# A minibinder for a threonyl-tRNA synthetase editing domain

The target is a threonyl-tRNA synthetase editing domain-containing protein from Euryarchaeota.

Target sequence: MHLLFKHVDYIYWKTKKKAVKNREELNEENRERRIEEALLVYLAIEEGDSDKIDDAVNEILDVSGRIKAKRIVLFPFIHLFIDKPASPEVSMHILDEITKKLGMEVYRIPFGWYKEYEYRSKGHPLSTLSRRV

Starting binder: GEVRVRFRGREYTLDEFRRFAARANERYLALSRAGRVTEEEEQFYANVAAAYADAMSMKENNDRDRIYQDYQ

Computed backbone of the complex, before any changes:
Amino acid sequence: MHLLFKHVDYIYWKTKKKAVKNREELNEENRERRIEEALLVYLAIEEGDSDKIDDAVNEILDVSGRIKAKRIVLFPFIHLFIDKPASPEVSMHILDEITKKLGMEVYRIPFGWYKEYEYRSKGHPLSTLSRRV
Amino acid sequence: GEVRVRFRGREYTLDEFRRFAARANERYLALSRAGRVTEEEEQFYANVAAAYADAMSMKENNDRDRIYQDYQ
């Protein structure tokens, strides 16, 4: 699993067209949203990453603690040079498990939708980090 | 419009930057296995990944205006 972290003043997203058949359901909270003051976490999820859930949670908590972020926004994103992407069903399950185990204020950019998004990086030395698990 | 990436003062097409970012990722993995990645190198490779992620997102949203952000 490749994790890319951005410490942001805000992250805004708006869902657009369906990207895959098996996708996350939209509701009033996740269709379009702006989250202020967050750690934005891109996740490129690979085959076999069901065994890496705890490692991913630990990396997210470590980075969040280092930058003193109190809100997490999970952003499933495949284009981070992974070998074999997990199926949509496995990917959504891994996202659910990560969400439950973080024990923090967590938001999810919906899996399986094209979306427009906008963010402003805080621009300090730890504002962009990456981890492999 | 065509998606372009500006990185360390140089402008790339998306295809050029994809190849650059793929090679950078391979170098990072090799260094990481050897336990020899400095904090500055970690930041460099994270910025390459960030620039590529932003560019791919713009392409997926049907080639919006080019990204004008100089990545370090």
């Amino acid at each position: 699993m490749h994790l890319l972290f951005k410490h942001v003043d805000y992250i805004y997203w708006k869902t657009k067209k369906k990207a895959v058949k098996n996708r996350e359901e939209l509701n009033e909270e996740n269709r379009e949203r702006r989250i202020e003051e967050a750690l934005l976490v891109y996740l490129a999820i690979e085959e076999g990453d069901s065994d890496k859930i705890d490692d991913a949670v630990n990396e997210i908590l470590d980075v969040s603690g280092r930058i003193k972020a109190k809100r997490i926004v999970l952003f499933p994103f495949i284009h981070l040079f992974i070998d074999k992407p997990a199926s949509p069903e496995v990917s959504m399950h891994i996202l659910d498990e990560i969400t439950k185990k973080l024990g923090m204020e967590v938001y999810r950019i919906p899996f399986g939708w094209y979306k427009e998004y906008e963010y402003r990086s805080k621009g300090h030395p730890l504002s962009t980090l990456s981890r492999r698990v | 419009g065509e998606v372009r990436v500006r990185f360390r003062g140089r402008e790339y097409t998306l295809d050029e930057f994809r190849r650059f970012a793929a090679r950078a990722n391979e170098r990072y993995l090799a260094l990481s296995r050897a336990g020899r990645v400095t904090e500055e190198e970690e930041q460099f490779y994270a910025n390459v990944a960030a620039a590529y992620a932003d560019a791919m997102s713009m392409k997926e949203n049907n080639d919006r205006d080019r990204i004008y952000q100089d990545y370090q």

Every structure and effect on binding here is a computed prediction, not a measurement.

## The middle of helix 2 and its neighbours

Step 1 makes the changes Q43L+Y52M in the starting binder, the first parent. Q43 hydrogen-bonds to the backbone of target T128, and Y52 rests against target H79 and F81. In terms of predicted binding, the pair makes the binder inferior to the parent, and it is dropped. No reliable pose emerges, and the blame cannot be divided between the changes.

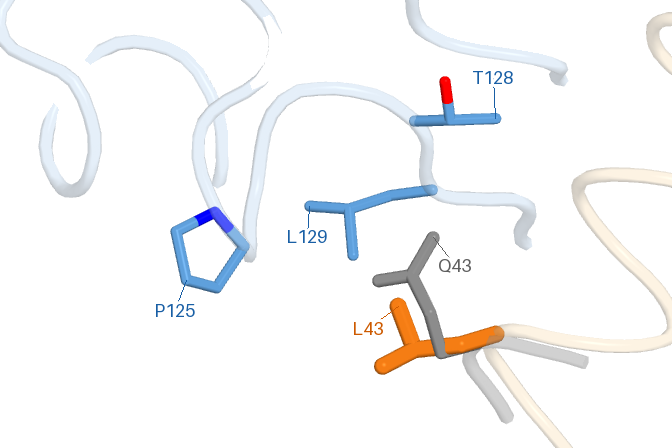
Q43L near target P125, T128 and L129, with the old side chain gray, the new one orange and target residues blue. Throughout, dashed lines are the polar contacts of just the one model drawn; the text goes by what most predictions agree on, which may be fewer bonds.

Step 2, Y52V, changes only the tyrosine lying against target H79 and F81. According to the prediction, this variant binds worse than the parent. Valine still reaches F81 but not H79, and binder A49 now also meets F81. A small branched side chain probably covers that ring less well than an aromatic one.

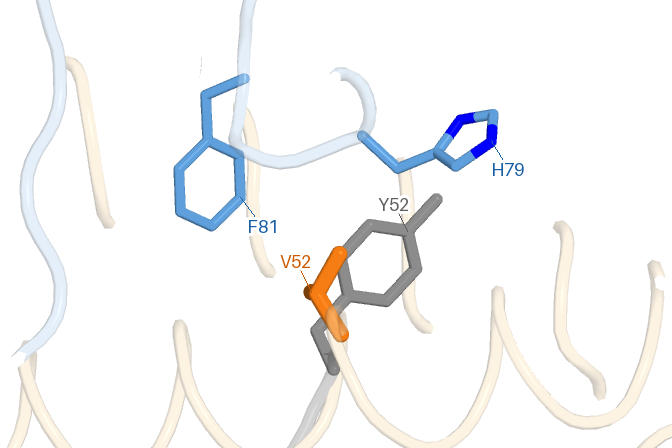
Y52V beside target H79 and F81.

Step 3 is D54F. Binder D54 forms a salt bridge with target K6 and hydrogen-bonds to target Y117 and Y119. My read of the prediction: probably a loss in affinity. The pose is uncertain, but phenylalanine offers neither the charge nor the oxygens those bonds need.

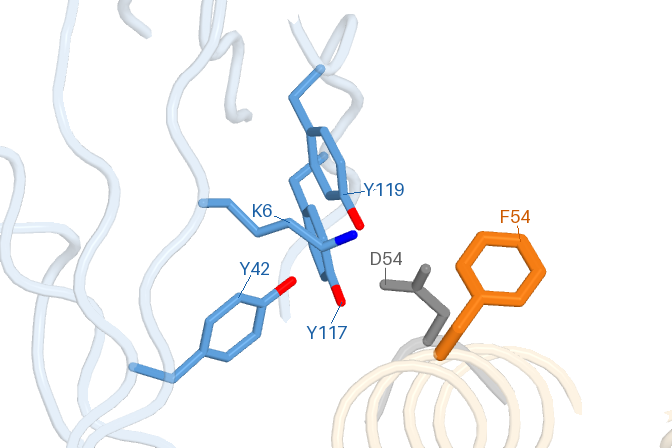
D54F among target K6, Y42, Y117 and Y119.

Step 4, D54F+E60T, replaces the same aspartate along with E60, which hydrogen-bonds to target H79 and leans on target Y114. Once both are introduced, the binder is predicted to bind far more weakly. There is no dependable pose, though losing the glutamate plausibly compounds the damage from D54F.

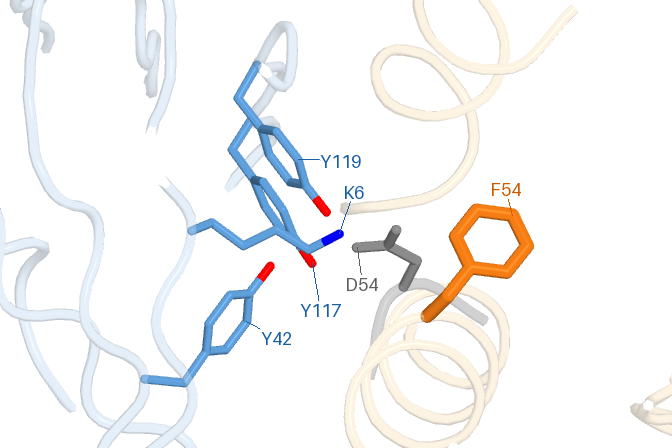
D54F, one of the paired changes, with target K6, Y42, Y117 and Y119.

Step 5 is N25E+M56E. N25, on helix 1, touches target F81 and hydrogen-bonds to target R132, while M56 lies against target H79. In terms of modelled binding, the pair presumably makes the binder inferior to the parent. Both glutamates keep those partners, E25 now forms a salt bridge with R132, and binder Y45 meets target S130. The contacts do not explain the loss, although stripping water from two new charges may be costly.

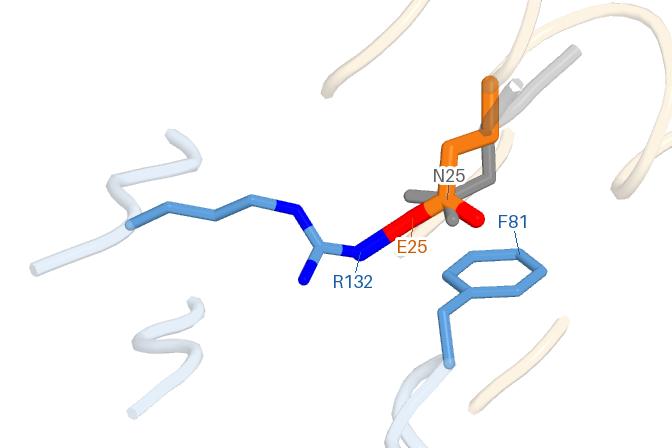
N25E with target F81 and R132.

Step 6, Y52E+D54N, alters the ring beside target H79 and F81 and the acid paired with target K6. According to the prediction, the variant binds far worse than the parent. No trustworthy pose is available. Removing an aromatic surface and a salt-bridging charge together is the likely cause.

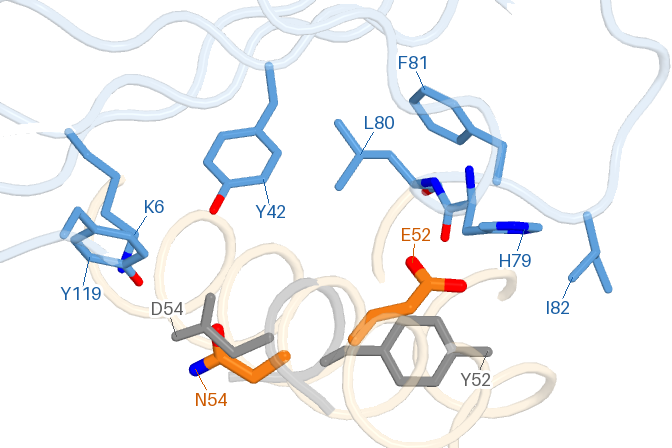
Y52E and D54N amid target residues including K6, H79, F81 and Y119.

Step 7, A53L, enlarges an alanine that sits against target Y42 and F77. My read of the computed result: probably a loss in affinity. Leucine keeps both contacts and adds target L80, but binder Q43, A50 and Y52 lose contact with target T128, L4 and H79, respectively. Despite new contacts at target R131 and R132, the bulk seems to unseat the helix.

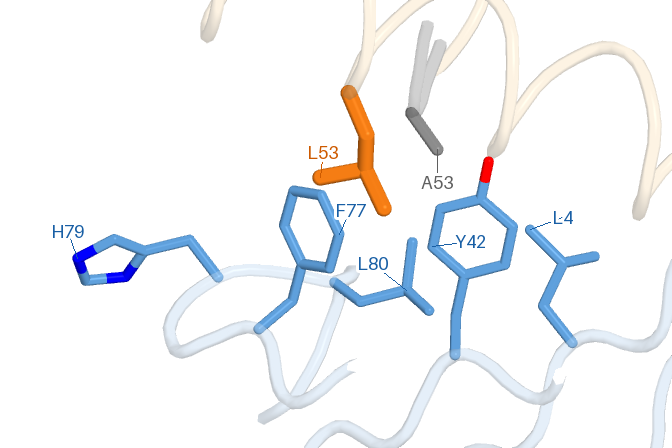
A53L among target L4, Y42, F77, H79 and L80.

Step 8, M56S, shortens the methionine on target H79. Once it is introduced, the binder is expected to bind neither more tightly nor more weakly, so the starting design remains the parent. Serine only grazes target F77, and binder Y52 and E60 also lose contacts with H79. Gains elsewhere, including a hydrogen bond from binder D54 to target Y42, may compensate.

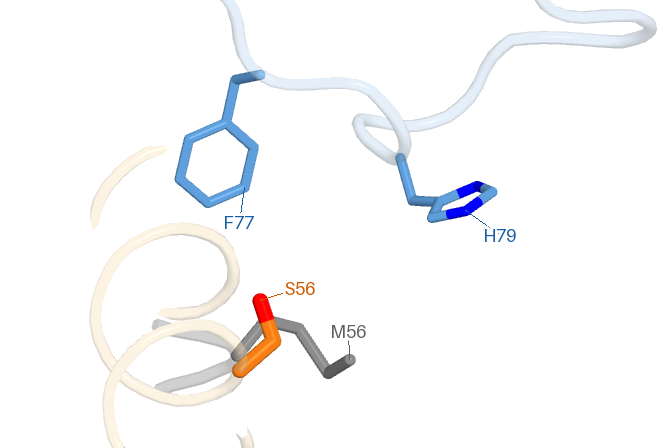
M56S near target F77 and H79.

## The strand face around target L4, K6 and T128

Step 9 is A50S+N62G. A50 touches target L4, while N62, in a binder loop, has no lasting target contact. In terms of predicted binding, the pair makes the binder far superior, and it becomes the new parent. S50 hydrogen-bonds to target K6, binder L29 meets target R132, and G62 still has no steady partner. The hydroxyl may help hold the lysine and glycine may relax the loop, but their contributions cannot be separated.

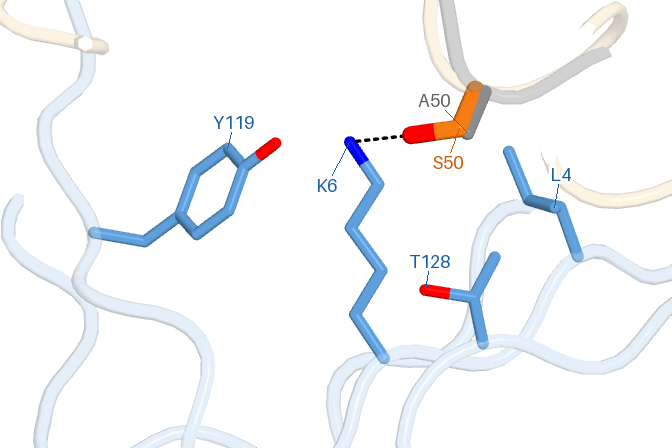
A50S with target L4, K6, Y119 and T128.

Step 10, A46H, replaces an alanine nestled against target T128 and L129. According to the prediction, this variant binds far worse than the parent. Histidine keeps both neighbours and hydrogen-bonds to the side chain and backbone of target S130, so the contacts alone do not explain the result. The ring may be too bulky for so close an approach.

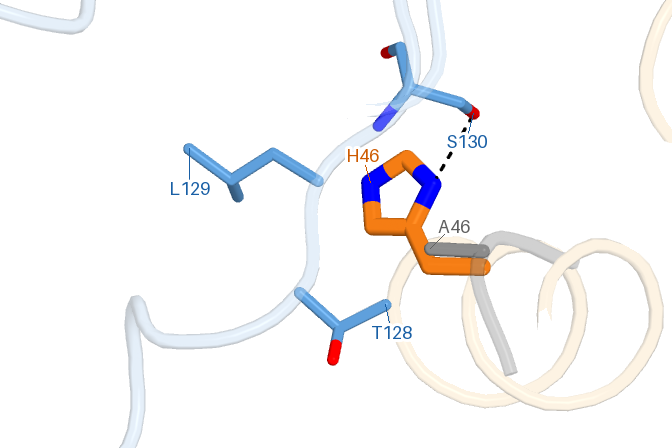
A46H against target T128, L129 and S130.

Step 11, S50V, removes the hydroxyl bonded to target K6. My read of the prediction: probably a loss in affinity. Valine touches target L4 and K6, but among several shifts, binder D54 loses its salt bridge to K6. That lysine's charged tip apparently prefers a small polar neighbour.

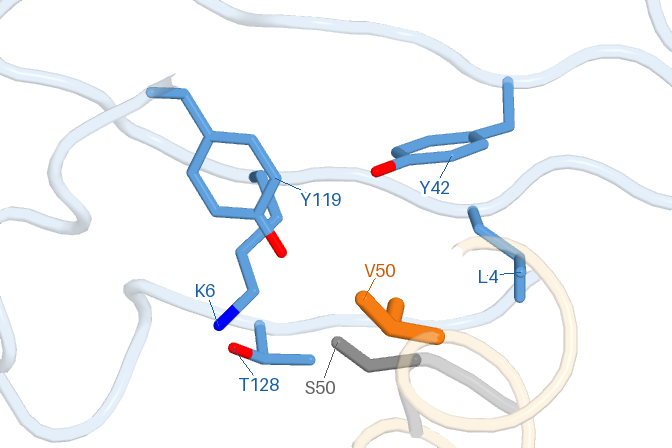
S50V among target L4, K6, Y42, Y119 and T128.

Step 12, A49V, extends an alanine that only brushes target H2, L4 and L80. Once it is introduced, the binder is predicted to bind more tightly, and the change is carried forward. Valine settles against H2 and L4, probably filling space that alanine leaves empty.

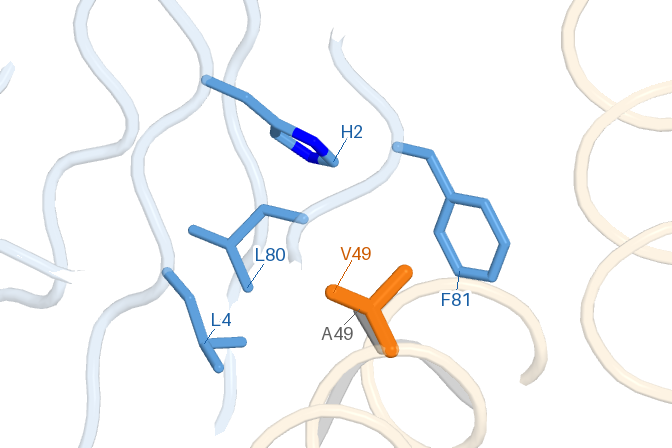
A49V with target H2, L4, L80 and F81.

## The flanks of the interface

Step 13 is L29G+Y45F. L29 lies along target R132, and Y45 hydrogen-bonds to that arginine and touches target H2. In terms of computed binding, the pair presumably makes the binder inferior to the parent. Both new residues merely skim the target, and binder Q43 and V49 lose their contacts with target T128 and H2, respectively. The missing hydroxyl, the missing leucine or a helix loosened by glycine could each contribute.

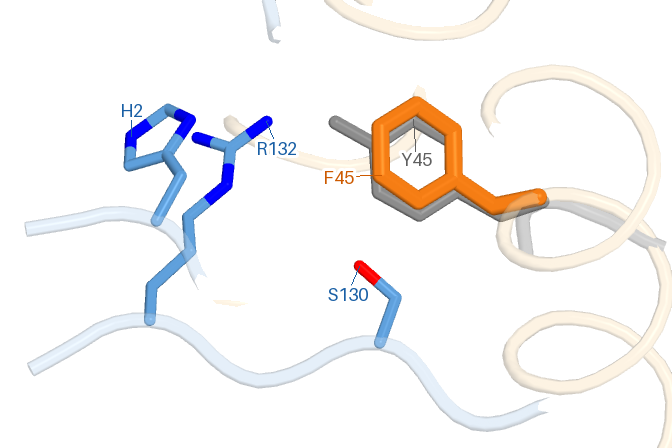
Y45F near target H2, S130 and R132.

Step 14, Y52F, takes the hydroxyl off the ring beside target H79 and F81. According to the prediction, the variant binds about as well as the parent, which is retained. Phenylalanine keeps only F81, as valine does in step 2. This suggests that a large ring against F81 matters more than the hydroxyl or the H79 contact.

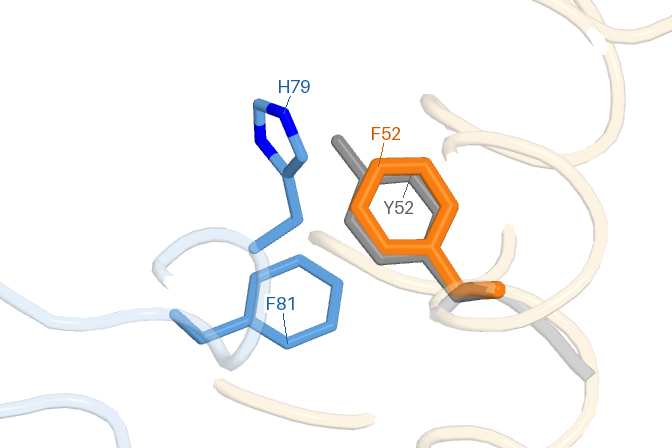
Y52F beside target H79 and F81.

## The target's Y117–Y119 strand

Step 15, D65N, neutralises a binder loop residue with no stable target partner. My read of the prediction: probably a gain in affinity, and this variant becomes the parent. N65 rests on target Y117 and hydrogen-bonds to its backbone. Binder R66 now pairs backbone to backbone with target Y117 and Y119 and touches target E118, while binder A53 and E60 slip off target Y42 and Y114. Unlike aspartate, the amide can donate a hydrogen bond, which may help the binder's strand join the target's sheet.

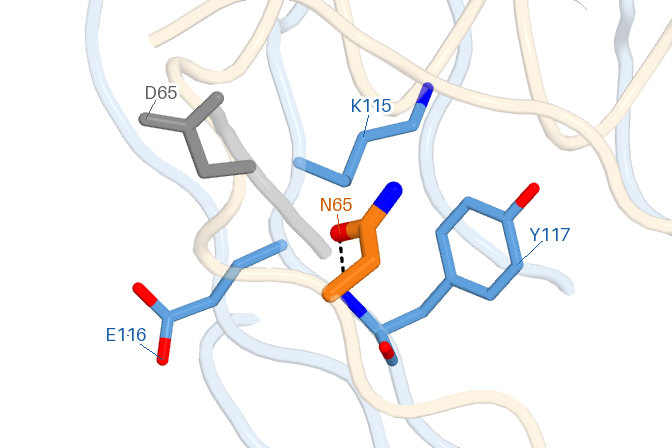
D65N near target K115, E116 and Y117, with the old binder laid onto the new pose.

Step 16 is D54W. In this parent, D54 forms a salt bridge with target K6 and hydrogen-bonds to target Y42, Y117 and Y119. Once tryptophan is introduced, modelled binding becomes far weaker, and the change is dropped. W54 finds no steady partner, and binder Q69 loses its contacts with target S121 and T128. As with phenylalanine, a large ring seems a poor match for this polar site.

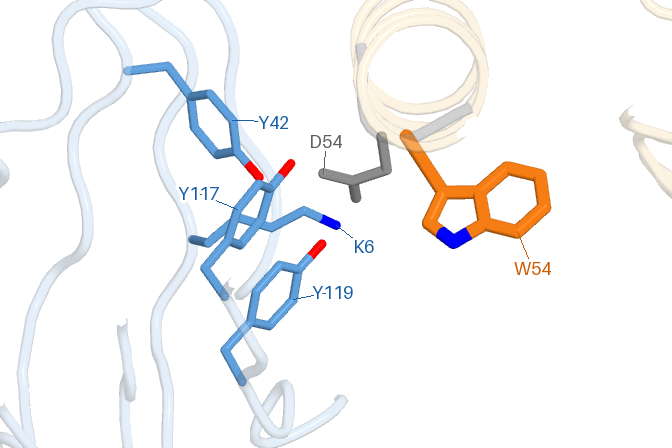
D54W among target K6, Y42, Y117 and Y119.

## The whole interface

The best design carries A49V+A50S+N62G+D65N and is predicted to bind far better than the start.

Final binder: GEVRVRFRGREYTLDEFRRFAARANERYLALSRAGRVTEEEEQFYANVVSAYADAMSMKENGDRNRIYQDYQ

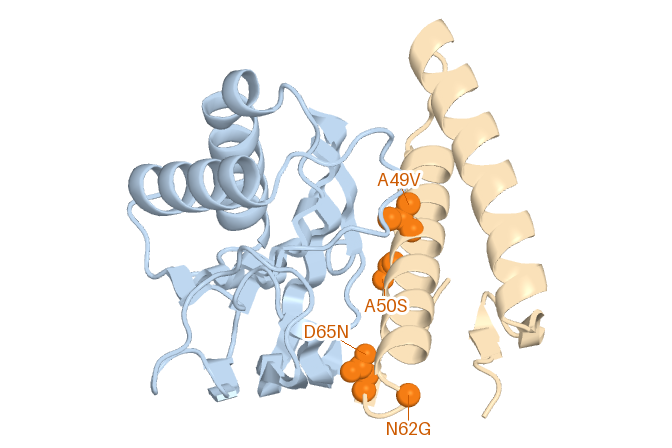
The final complex, with the target pale blue, the binder pale orange and the side chains changed from the start as orange spheres.

The predictions favor a helix with a polar anchor: aspartate at binder position 54, facing target K6, Y42, Y117 and Y119, and serine at 50 sharing the lysine. Around it they favor alanine at 46 and 53, valine at 49 against target H2 and L4, and tyrosine or phenylalanine at 52 against target F81. Position 56 tolerates serine.

Beyond the helix, they favor asparagine at binder position 65, with binder residues 66 to 68 running along the target strand from Y117 to S121. Binder G62 is supported only together with S50. Binder N25, L29, Q43, Y45 and E60 look worth keeping, though each is changed only as part of a pair.

The predictions disfavor rings at 54, bulk at 46 or 53, valine at 50 or 52, and glutamates at 25 and 56 together. Extra contacts are a poor guide unless the side chain's size and polarity also suit its site.